# Designing a minibinder against hydrogenase maturation protease

The target is a hydrogenase maturation protease from Pseudomonadota: MDTAIICVGNALIPGDDLGHRVYEFLAGQAIPGGVVVIDGGLKGIDLLPLVEGRKRVVFVDAVAGFGPPGEVVILDRETAASGAGPYDHGAGLPYLLRLLPFVCETPVPECLVVGAEGPAHPSVVRATATASLEVAIHGCS

The starting design is a 63-residue minibinder: GRRWEVVMAVHEEVEARRGLPEEVLEDFARRELRRRLAGDPDAEPILALFLENIRETVRRRRR

Backbone model:
């Protein structure tokens, strides 16, 4: 699969479970060909084998400081790597994103983060999942 | 590639030593990353990120 949607976060912590809930939502959907949906959990740096070699990776994660609670945002790698998340997942997603340019054999995949701040209400989960699929298929234009 | 294999190996070895003092983990990482990435112009940037990760992980576990 050239494209992956990798959902991350701690399913047991409110406010950090958005990625897991989006994974559960997407597991019940028909997924376009060429896209794989992965439960990344708390893997952190252990995600590297799942990232390298792809053309695009869409990370789904709870974020903070990028918009009003419940509003879905799409971040490029550099913005997401600046590290504003309210919950740290061990190495965390910002650490992984900062490390990629040094450790990937070229080319580094196009990496984007889709997420929202605040409680993972069902409407937020659906909106985040929809945005993640759109970005996975079309990229960030 | 070769660099991510080194980073993953040292990460796993640090995790095997969880519970040791932060400074011990950092000293281990410095020694092993410098040795395994010797001559690599990106070794020090990689080490800096790795050490930052150790510090954040140790602090989070104390919570």
């Amino acid at each position: 699969m050239d494209t992956a949607i990798i959902c991350v976060g701690n399913a047991l912590i409110p406010g950090d479970d958005l990625g897991h809930r989006v994974y559960e939502f997407l597991a019940g959907q028909a997924i376009p060909g060429g896209v794989v949906v992965i439960d990344g959990g708390l893997k952190g740096i252990d995600l590297l084998p799942l990232v390298e070699g792809r053309k695009r990776v869409v990370f789904v994660d709870a974020v903070a400081g990028f918009g009003p609670p419940g509003e879905v945002v799409i971040l490029d790698r550099e913005t997401a790597a600046s590290g504003a998340g309210p919950y740290d997942h061990g190495a965390g997603l910002p650490y992984l994103l900062r490390l990629l340019p040094f450790v990937c054999e070229t080319p580094v995949p196009e990496c984007l983060v889709v997420g929202a701040e605040g409680p993972a209400h069902p409407s937020v989960v659906r909106a985040t999942a929809t945005a993640s699929l759109e970005v996975a298929i079309h990229g960030c234009s | 590639g070769r660099r991510w294999e080194v980073v993953m190996a040292v990460h796993e070895e640090v995790e095997a030593r969880r519970g040791l003092p932060e400074e011990v983990l950092e000293d281990f990482a410095r020694r092993e990353l410098r040795r395994r990435l010797a001559g690599d112009p990106d070794a020090e940037p990689i080490l800096a990120l790795f050490l930052e990760n150790i510090r954040e992980t140790v602090r989070r576990r104390r919570r």

The target site includes helical residues I45, D46, L48, P49, Y95, R98, L99, F102 and V103, and loop residues E52, D88, G90, A91, C104 and E105. The binder faces it with helices 1 and 3. All structures and outcomes here are computed predictions, not measurements. Each trial alters the running best, initially the starting design.

## Trial 1

Problem: In binder helix 3, F50 grazes target Y95 and N53 rests against it. What do F50L and N53L do together?

Solution: The pair is predicted to be tolerated, without benefit, and is not kept. L50 has no stable contact, while L53 reaches target I45, A91 and Y95. Their separate effects are unknown.

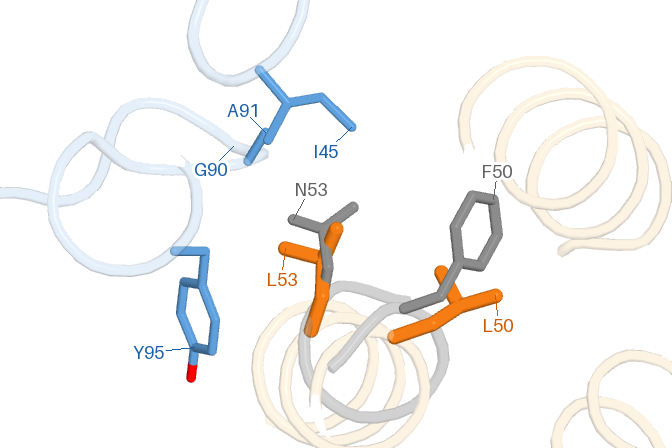
F50L and N53L, with old side chains in gray, new ones in orange, and target I45, G90, A91 and Y95 in blue. Throughout, dashed lines are the polar contacts of just the one model drawn; a bond that most other predictions lack is treated as absent in the text.

## Trial 2

Problem: Binder I46, in helix 3, lies against target F102. How does I46E fare?

Solution: Predicted affinity is far lower, so I46 stays. The binder cannot be placed reliably on the target, probably because burying a carboxylate against this hydrophobic surface is costly.

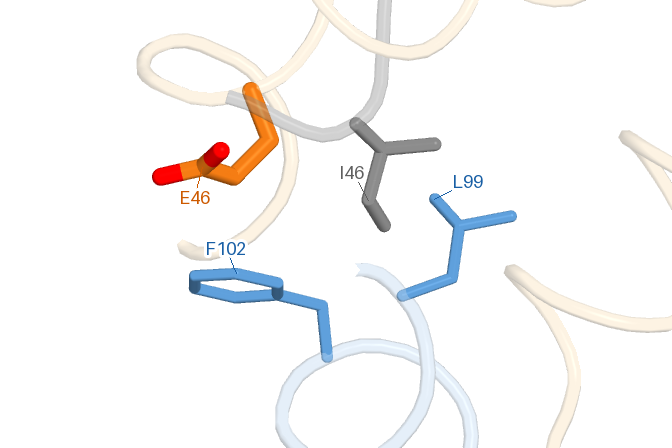
I46E beside target L99 and F102.

## Trial 3

Problem: Binder D42, in helix 3, also meets target F102. What follows from D42E?

Solution: The modelled interface improves greatly, and this becomes the running best. E42 only brushes F102, the backbones of binder R2 and R3 gain hydrogen bonds to target E105, and binder I46 reaches target V103. Glutamate suits a helix better than aspartate, and its length may keep the charge clear of the ring.

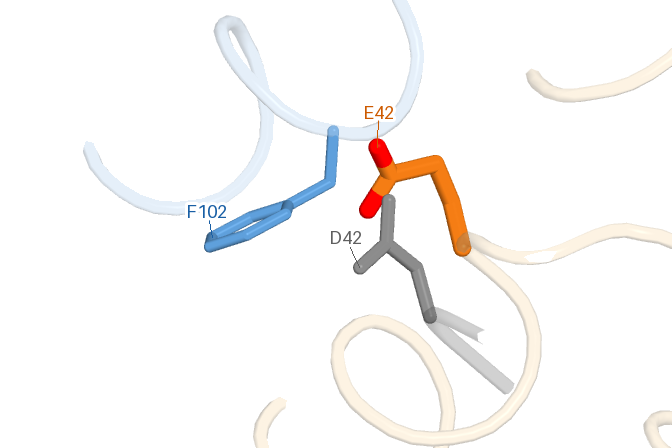
D42E beside target F102.

## Trial 4

Problem: Binder R3, in helix 1, hydrogen-bonds to the backbone of target F102 and touches V103 and E105, with its own backbone bonding to E105. What does R3E do?

Solution: It is predicted to be severely damaging, and R3 stays. E3 retains only the V103 contact. Binder W4 loses a hydrogen bond to target E52, although binder E52 gains a salt bridge with target R98. Glutamate's side chain cannot donate hydrogen bonds as arginine's does, and may also repel E105.

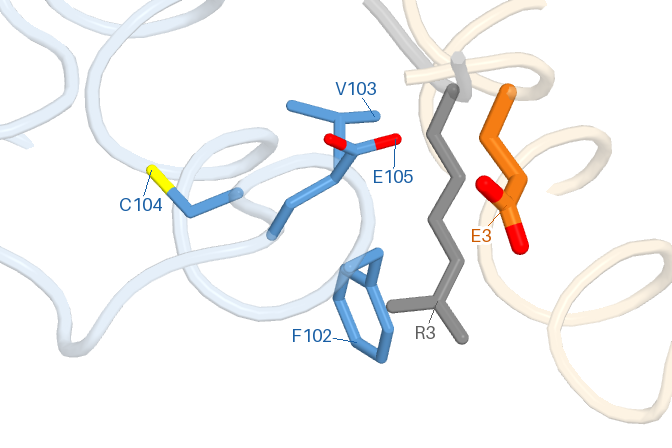
R3E with target F102, V103, C104 and E105.

## Trial 5

Problem: Binder R60, in helix 3, forms a salt bridge with target D88 and a hydrogen bond to the backbone of G90. What is the effect of R60S?

Solution: Predicted affinity is essentially unchanged, and the running best stands. S60 makes no lasting contact, while binder N53 gains one with target A91. Arginine's bonds here may be worth little because water competes for the same groups.

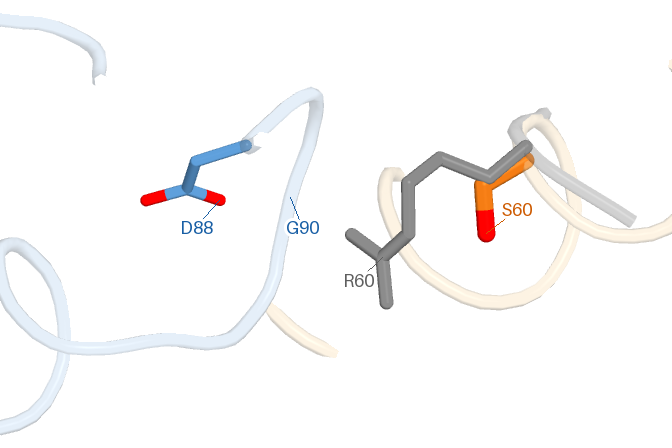
R60S near target D88 and G90.

## Trial 6

Problem: Binder E42 lightly touches target F102. How does E42A compare?

Solution: Predicted affinity is higher, and A42 enters the running best. It settles against F102, and binder W4 adds packing against target E52. Alanine probably helps by favoring the helix and offering the ring a small, uncharged surface.

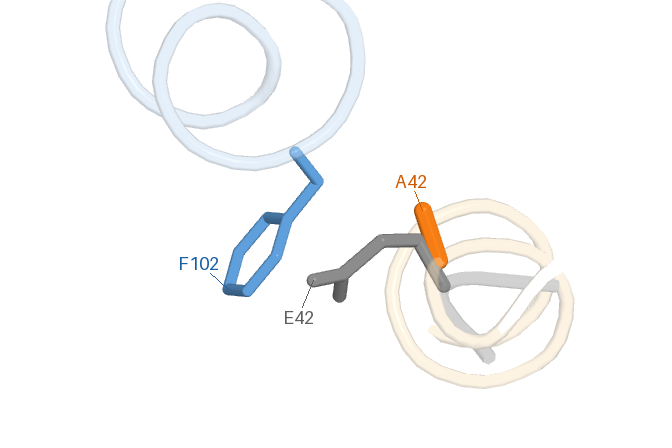
E42A beside target F102.

## Trial 7

Problem: Binder L49, in helix 3, sits among target R98, L99 and F102. What happens with L49Y?

Solution: The modelled interface deteriorates sharply, so L49 stays. Y49 has the same neighbors, but the binder shifts. Binder R3 loses its hold on target E105, and binder W4 its hydrogen bond to target E52. Binder G1 and W4 now meet E105, and W4 also meets target V103. The ring seems too bulky for the original fit.

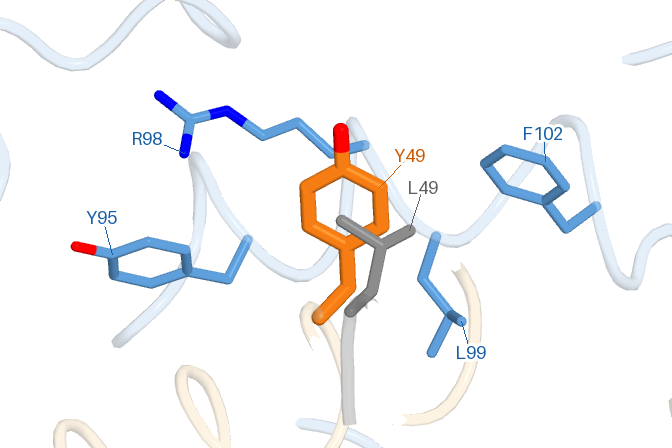
L49Y among target Y95, R98, L99 and F102.

## Trial 8

Problem: Binder I46 now contacts target F102 and V103. What does I46V change?

Solution: The replacement is predicted to be damaging and is dropped. V46 only skims target L99, F102 and V103, and binder A42 loses F102. Binder G1 and V7 gain contacts with target E52 and I45, respectively. Valine, one carbon smaller, probably underfills the space.

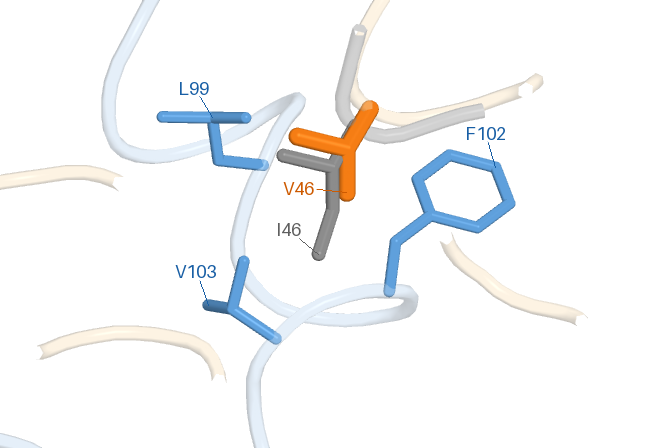
I46V with target L99, F102 and V103.

## Trial 9

Problem: Binder L49 touches target R98, L99 and F102. How does its isomer fare in L49I?

Solution: Predicted affinity is lower, and leucine is retained. I49 keeps those partners, and binder E52 and E56 reach target Y95. However, binder R3 loses target E105, and binder W4 its hydrogen bond to target E52. Branching nearer the backbone may fit less well.

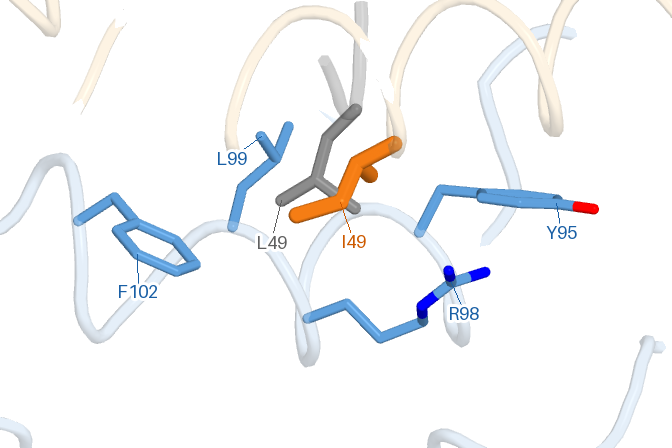
L49I among target Y95, R98, L99 and F102.

## Trial 10

Problem: Binder M8, in helix 1, lies across target I45, D46 and P49. What comes of M8F?

Solution: Predicted affinity is much lower, so M8 stays. F8 keeps I45 and D46 but loses P49, and binder R3, W4 and A42 also lose some packing. A rigid ring probably cannot follow this surface as flexible methionine does.

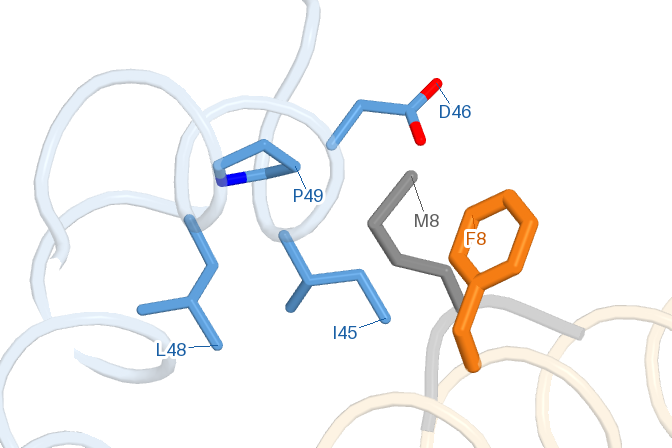
M8F with target I45, D46, L48 and P49.

## Trial 11

Problem: Binder R2, at the start of helix 1, grazes target E105. What does R2A do?

Solution: The modelled interface deteriorates, and R2 is kept. The A2 backbone hydrogen-bonds to E105, while binder W4 loses packing against target E52. These contacts do not clearly explain the decline.

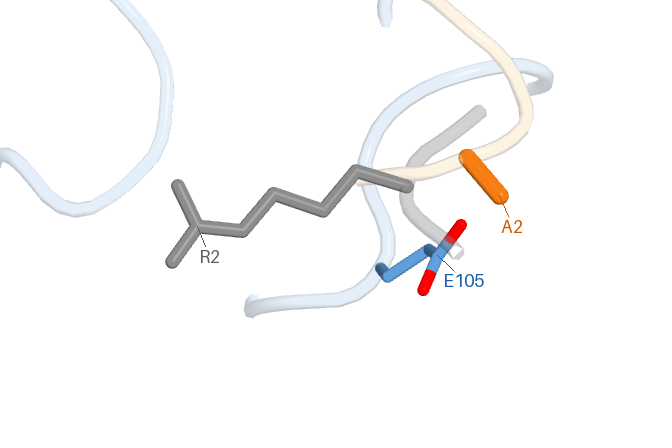
R2A near target E105.

## Trial 12

Problem: Binder I46 contacts target F102 and V103, and binder L49 contacts target R98, L99 and F102. What results from combining I46V and L49F?

Solution: The pair is predicted to be highly damaging and is discarded. No dependable bound arrangement emerges. I46V was unfavorable alone, and a ring at position 49 may add crowding, although L49F is not tested by itself.

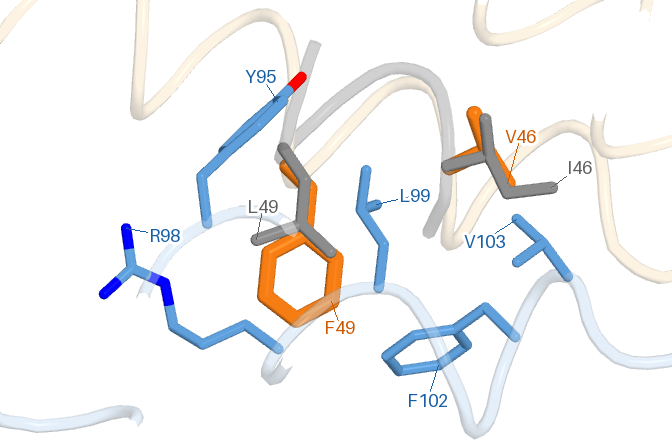
I46V and L49F with target Y95, R98, L99, F102 and V103.

## Trial 13

Problem: Binder R2 makes glancing contact with target E105. How does R2L compare?

Solution: Predicted affinity is lower, leaving the running best unchanged. L2 likewise grazes E105. Binder W4 and M8 gain target V103 and L48, respectively, but W4 loses its hydrogen bond to target E52. That loss may contribute, though the local contacts offer no explanation.

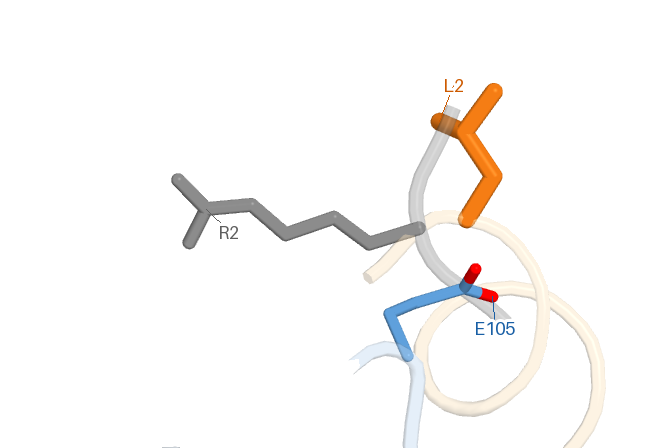
R2L near target E105.

## Trial 14

Problem: Binder L49 rests against target R98, L99 and F102. What is the effect of L49M?

Solution: The modelled interface deteriorates greatly, and L49 stays. M49 has the same partners, binder V7 reaches target I45, and binder E56 approaches the similarly charged target D88. Repulsion may contribute, but the replacements at this position together suggest a need for leucine's particular shape.

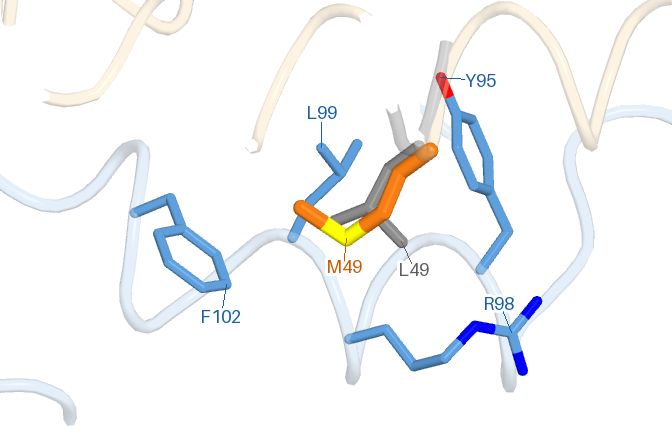
L49M among target Y95, R98, L99 and F102.

## Trial 15

Problem: In binder helix 1, W4 lies against target L48, P49 and E52 and hydrogen-bonds to the last, while binder E12 has no regular partner. What do W4A and E12A do together?

Solution: They are predicted to be advantageous, and both join the running best. A4 touches only L48, and A12 remains without a partner. The backbone of binder G1 now bonds to target E52, and binder M8 reaches L48. Removing the large ring may let the helix settle, but neither replacement can be credited alone.

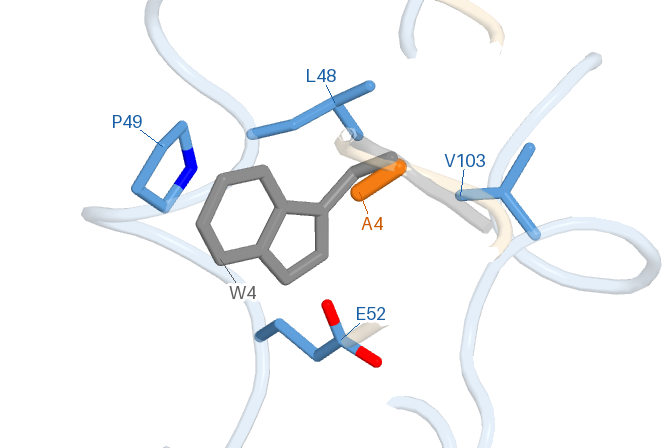
W4A with target L48, P49, E52 and V103.

## Trial 16

Problem: Binder R2 now hydrogen-bonds through its backbone to target E105. What happens with R2Y?

Solution: The replacement is predicted to be tolerated, with no gain, so R2 stays. Y2 keeps the bond, which needs no particular side chain. Tyrosine's polar end or the changed surroundings might explain why it fares differently from alanine and leucine.

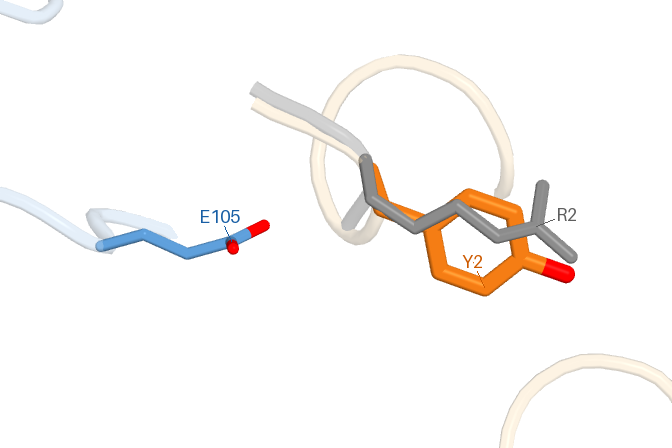
R2Y near target E105.

## Trial 17

Problem: In the present running best, binder I46 meets target F102 and V103. How does I46E fare here?

Solution: Predicted affinity is again far lower, and I46 is retained. The binder has no reliable placement, suggesting that this hydrophobic patch disfavors a carboxylate in either setting.

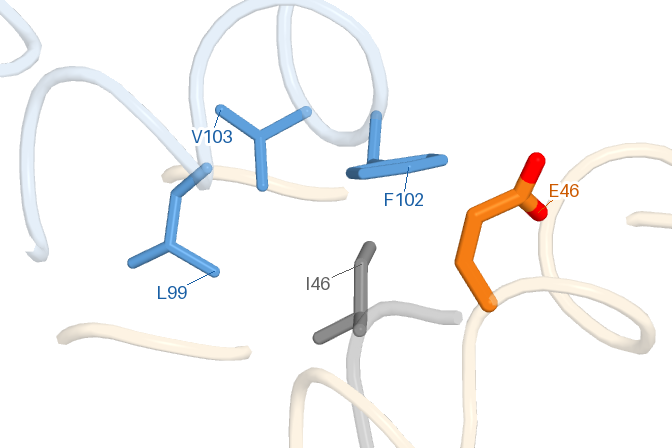
I46E with target L99, F102 and V103.

## Trial 18

Problem: Binder E32, in helix 2, has no persistent target contact. What does E32Q do?

Solution: The modelled interface holds steady, and the replacement is not adopted. Q32 also lacks a partner, so the charge here probably matters little.

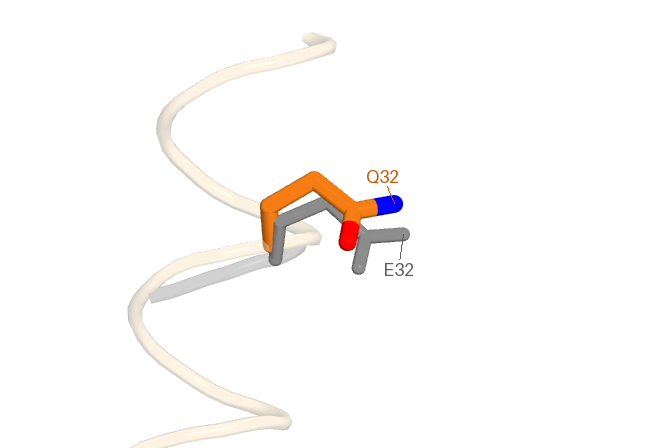
E32Q, with no target residue close enough to be drawn.

## What this target wants

The overall best design comes from trial 15: GRRAEVVMAVHAEVEARRGLPEEVLEDFARRELRRRLAGDPAAEPILALFLENIRETVRRRRR

It differs from the start by W4A, E12A and D42A. Its predicted affinity is far higher, and its interface is modelled with confidence.

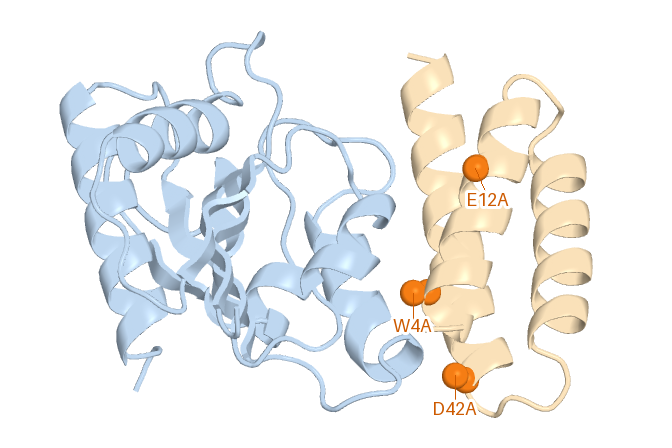
The final complex, with the target in pale blue, the binder in pale orange, and side chains that differ from the start as orange spheres.

The predictions favor closely fitted nonpolar side chains around target L99, F102 and V103: isoleucine at binder position 46, leucine at 49 and alanine at 42, alongside binder P45. On helix 1, they favor flexible methionine at position 8 against target I45, D46, L48 and P49. They also favor arginine at 3, which bonds to the backbone of target F102 and lies beside E105.

Alanines at binder positions 4 and 12 are favored as a pair. Position 2 does well with arginine and, in the final setting, accepts tyrosine. The salt bridge at 60 and the charge at 32 appear dispensable.

The predictions argue against glutamate at binder positions 3 and 46, aspartate at 42, phenylalanine at 8, and alanine or leucine at 2. Hydrophobic character alone does not seem enough near target F102, where valine at binder position 46 and isoleucine, methionine or tyrosine at 49 all lower predicted affinity.